Editing a nanobody against a Rhodobacterales acyl-homoserine-lactone synthase

The binder covers a mixed surface on acyl-homoserine-lactone synthase from Rhodobacterales, where a helix, several strands and neighbouring loops present hydrophobic patches, charged side chains and exposed backbone. All structures and binding effects described here are computed, and none has been tested experimentally.

Target sequence: MDRPLKYKQTYPLPEGFPELTPANGTSRAPNTLARLEIFAVKSSPPTSRGDIGNIRATTLNFRNIYEYGTLLAKYLETRKSIFIDQLKWQVGEADGMEFDQYDTPACRWVVLHEFGEVLGGVRLLPTTAECGVYSYMLRDAQRGILKGIPSDVLFIDAPVKHSVWEASRFFVAKDVASSRRLLVQQELFHQMTTVAMEGGATSILGIVPSVWARWSRRLNINASPVGAKFSIDGTVSQSVLFNIHK

Starting nanobody: DVQLVESGGGLVQAGGSLRLSCAASGFTIRSDFIYWGRQAPGKGREWVSGIYWNIDIIAYASSVKGRFTISRDNAKNTLYLQMNNLKPEDTALYYCVKILPNTFVDRNFYGPDAYWGQGTQVTVSS

Numbering runs sequentially along each chain, without an antibody scheme. Initially, the binder's CDR2 lies against target I156, K161 and L241, while CDR3 reaches from target F155 to the helix carrying S216. Each mutant is made from the best design so far and compared with it.

D113T leaves predicted binding about the same and is not kept. The CDR3 aspartate only grazes target R217, and threonine makes no lasting contact, so this charge seems to contribute little here.

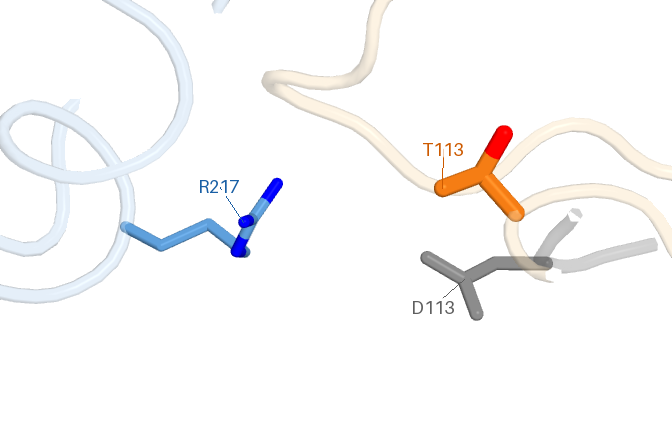
D113T near target R217, with the old side chain gray, the new one orange and target residues blue. In every panel, a dashed line is a polar contact in that particular model; the text goes by what most predictions agree on, which may be fewer bonds.

D56A/F104S/D106G is a poorer predicted binder and is dropped. Binder F104 had rested against target P209, S210, A213, K229 and Q238, whereas the two aspartates only brushed K161 and A228. Losing the large ring is a plausible cause, but the mutant cannot be placed reliably and the edits are not separated.

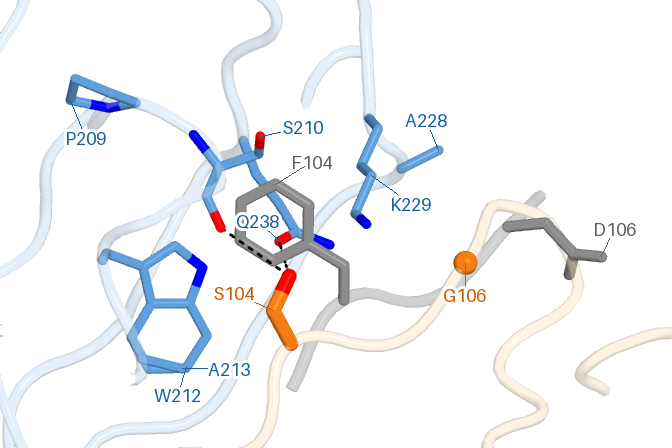
F104S/D106G with target P209, S210, A213, A228, K229 and Q238.

With I58T, the modelled interaction gets stronger, and the edit is carried forward. This CDR2 position goes from no persistent contact to a light touch on target I156, while framework K65 loses its salt bridge to target D157. These contacts do not explain the gain.

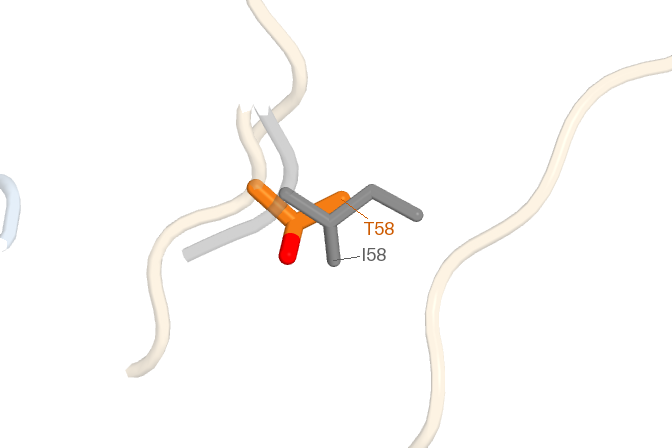
I58T, with no target residue near enough to draw.

S31D/N54D/F104M gives a large predicted gain and becomes the best design so far. In CDR2, N54 had skimmed target N243, whereas D54 forms a salt bridge with target K161. The flexible M104 keeps the phenylalanine's contacts with target S210, S237 and Q238, and D31 in CDR1 newly approaches target N222 and N243. Binder W53 also gains a hydrogen bond to target S203, while binder I55 loses its packing. Charge pairing may help, but no edit can be credited alone.

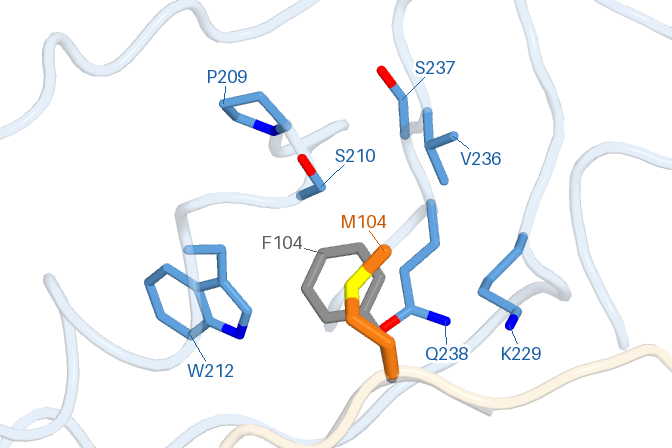
F104M with target P209, S210, K229, S237 and Q238.

R107H makes no clear difference to the prediction, so arginine stays. Its salt bridge from CDR3 to target D152 gives way to faint histidine contacts with F155 and A228, suggesting that this ion pair is dispensable.

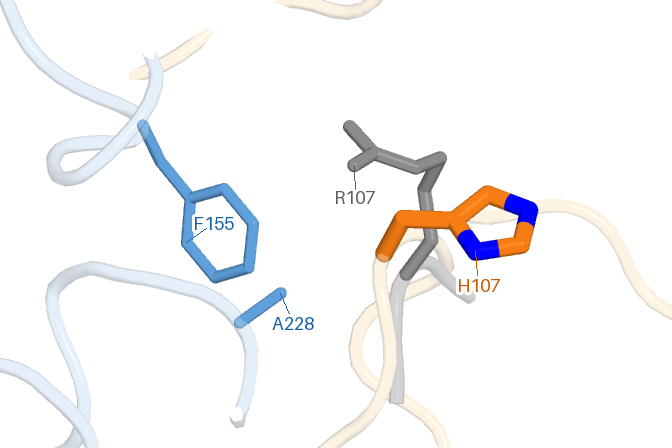
R107H near target F155 and A228, with the old binder laid onto the new pose.

Y52N/N102Q/D113T comes out far behind in the prediction and is discarded. Binder Y52 had lain against target S224, V226 and L241 and hydrogen-bonded to the P225 backbone. Binder N102 had hydrogen-bonded to target S216 and the backbone of I221 and A223. No dependable pose emerges for the mutant. Since D113T alone was neutral earlier, suspicion falls on shortening residue 52, lengthening residue 102, or both.

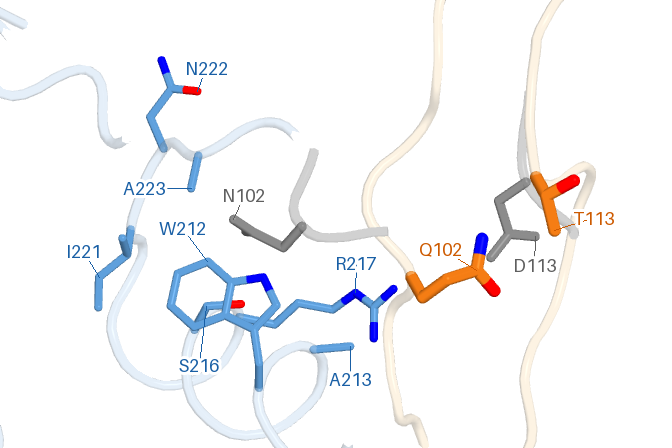
N102Q/D113T with target S216, R217, I221 and A223, the mutant laid onto the earlier design's pose.

For I57V/V105I/R107T, the predicted loss is large, and none of the edits is kept. V57 retains contact with target I156, but I105 loses the valine's contact with target F155 and its backbone hydrogen bond to K229, bonding to Q238 instead. T107 leaves target D152 unpaired, and binder D54 and D56 both lose their salt bridges to K161. Given the neutral R107H result, this wider disturbance is a likelier explanation than the missing D152 pair.

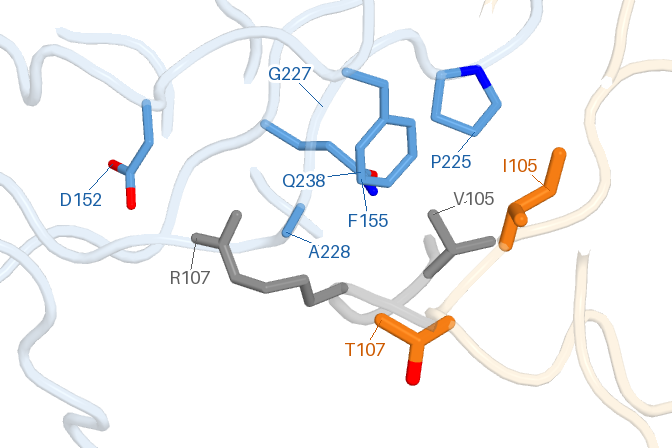
V105I/R107T with target D152, F155, P225, A228 and Q238.

N102G/M104L/R107P weakens the modelled interaction and is set aside. Glycine lacks the asparagine's hydrogen-bonding amide, and proline only skims target K229 where arginine had paired with D152. The binder settles differently, with residue 104 leaving target S210 and Q238 for W212, A213 and V240, and the K161 salt bridges break. These new hydrophobic contacts apparently do not compensate.

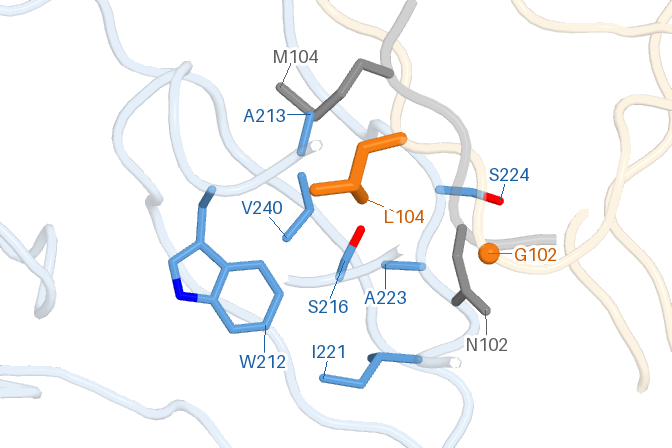
N102G/M104L with target W212, A213, S216, A223 and V240, the old binder laid onto the new pose.

T58L/F109G/P112G is a poorer predicted binder and goes no further. Glycine at 109 removes a ring that lay against target F155. Residue 58 still just reaches target I156, and residue 112 has no stable contact either way. The contacts do not single out a cause, and a looser CDR3 with two new glycines or the change at 58 could contribute.

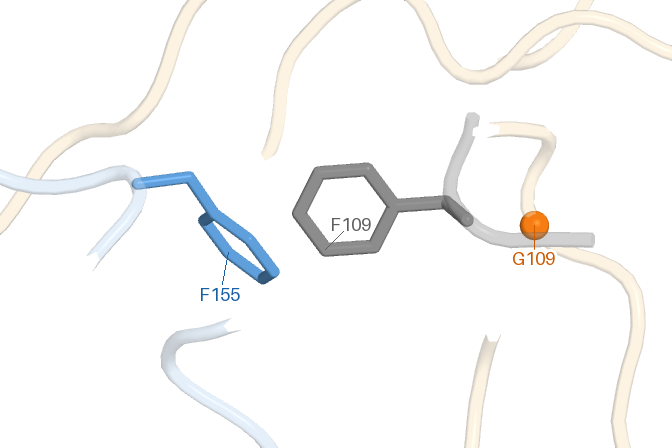
F109G beside target F155.

W53H/D106L/F109M brings a large predicted loss and is rejected. Binder W53 had spread across target S224, L241, F242 and N243 and hydrogen-bonded to S203, while D106 and F109 bordered target F155. The smaller histidine probably cannot cover the same strand surface, though the mutant has no trustworthy pose and the other edits may matter.

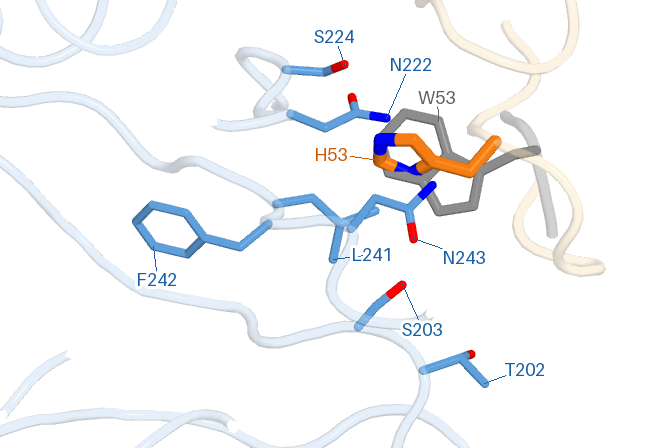
W53H with target S203, S224, L241, F242 and N243.

I29F/F33A/I34V comes out ahead in the prediction, and these CDR1 edits are retained. Residues 29 and 34 make no sustained target contact before or after, and alanine at 33 keeps only a trace of the ring's contact with target S224. Elsewhere, framework W47 now meets target F155, and binder Y52 regains target I156. The benefit may be indirect, through how the loops sit.

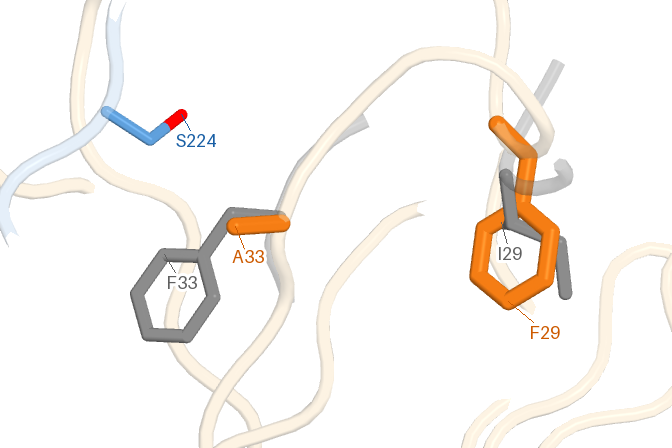
I29F/F33A with target S224.

T58S/A59V leaves the modelled interaction essentially unchanged and is not adopted. Serine still brushes target I156, and valine meets F155 and I156 as alanine did. Binder W47 loses its contact with F155, which may offset any benefit from the extra bulk.

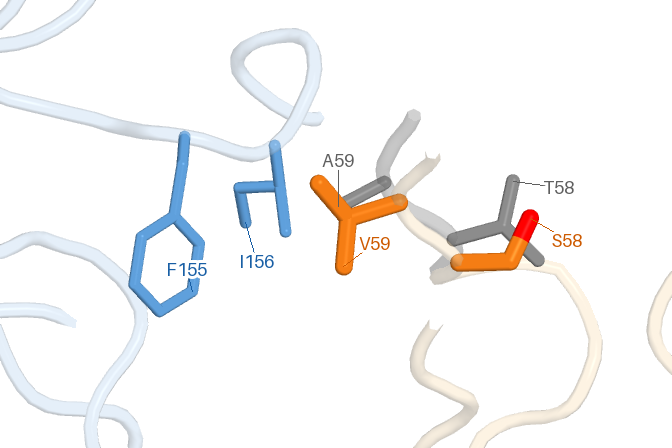
T58S/A59V with target F155 and I156.

With D54Y/N102V/D106L, the modelled interaction gets much weaker, and the edits are abandoned. Tyrosine trades the salt bridge to target K161 for packing and hydrogen bonds around S163, T202 and S203. V102 meets target R217 but loses the backbone bond to A223, and L106 remains peripheral. The binder shifts and M104 leaves target S210 and K229, so the new bonds seem to come at CDR3's expense.

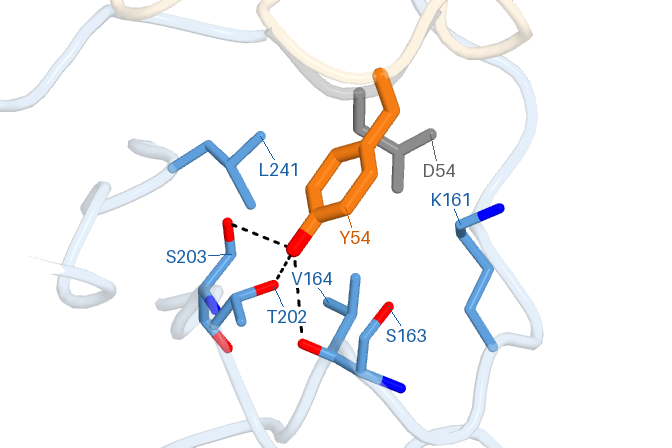
D54Y with target K161, S163, V164, T202 and S203, the old binder laid onto the new pose.

Y52Q/D54E/R107Y is a far poorer predicted binder and is also dropped. Glutamine hydrogen-bonds to target S224 but gives up the ring's contacts with I156 and V226 and its bond to P225. The longer E54 keeps the K161 salt bridge, while Y107 reaches target W212 and P225. Again the binder moves and M104 loses target S210 and K229, suggesting that this salt bridge alone cannot hold the arrangement.

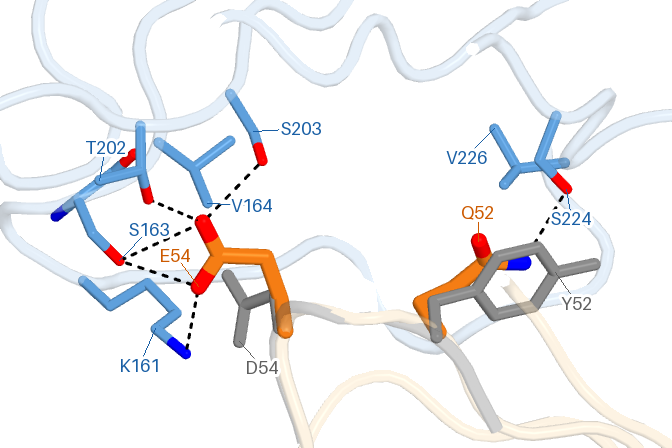
Y52Q/D54E with target K161, S163, S203, S224 and V226, the old binder laid onto the new pose.

I55P/F109G yields a predicted gain and is kept. Neither isoleucine nor proline at 55 holds a target contact, and G109 only grazes target F155, so contacts do not account for the result. Proline might stiffen CDR2. Because F109G also appeared in a weaker mutant, its own effect is unresolved, but the ring is evidently not essential.

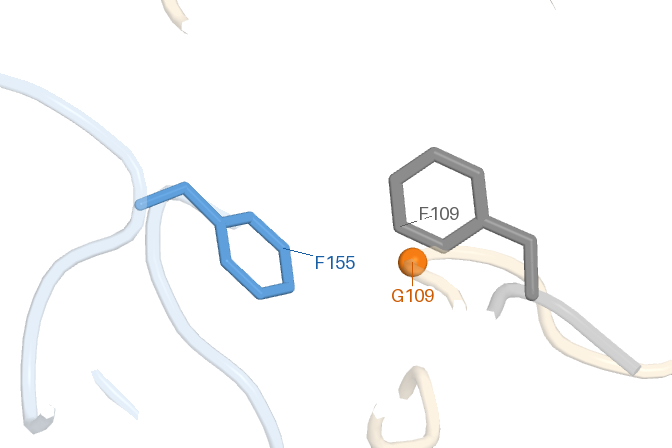
F109G beside target F155.

This last mutant is the best design overall and a far better predicted binder than the start, with a confidently modelled interface. It carries I29F/S31D/F33A/I34V/N54D/I55P/I58T/F104M/F109G.

Final nanobody: DVQLVESGGGLVQAGGSLRLSCAASGFTFRDDAVYWGRQAPGKGREWVSGIYWDPDITAYASSVKGRFTISRDNAKNTLYLQMNNLKPEDTALYYCVKILPNTMVDRNGYGPDAYWGQGTQVTVSS

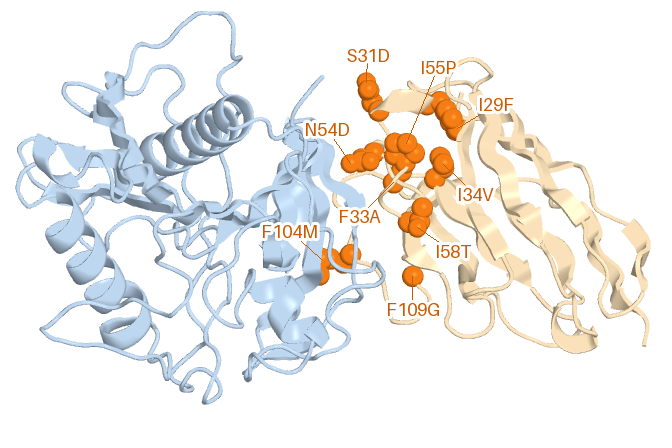
The final complex, with the target pale blue, the binder pale orange and side chains that differ from the start as orange spheres.

The predictions favor large aromatics at binder 52 and 53, covering target S224, V226 and L241 and hydrogen-bonding to P225 and S203. They favor aspartates at 54 and 56 beside target K161, and asparagine at 102, whose short amide reaches target S216 and nearby backbone. A long, flexible methionine at 104 suits the surface around target S210 and Q238, while valine at 105 fits against F155 and P225 and keeps its backbone paired with K229. The salt bridges from binder 65, 107 and 113 appear less important. Most of these preferences are inferred from combined edits, but they argue against shrinking 52, 53 or 104, replacing N102, or adding contacts that pull the binder out of position.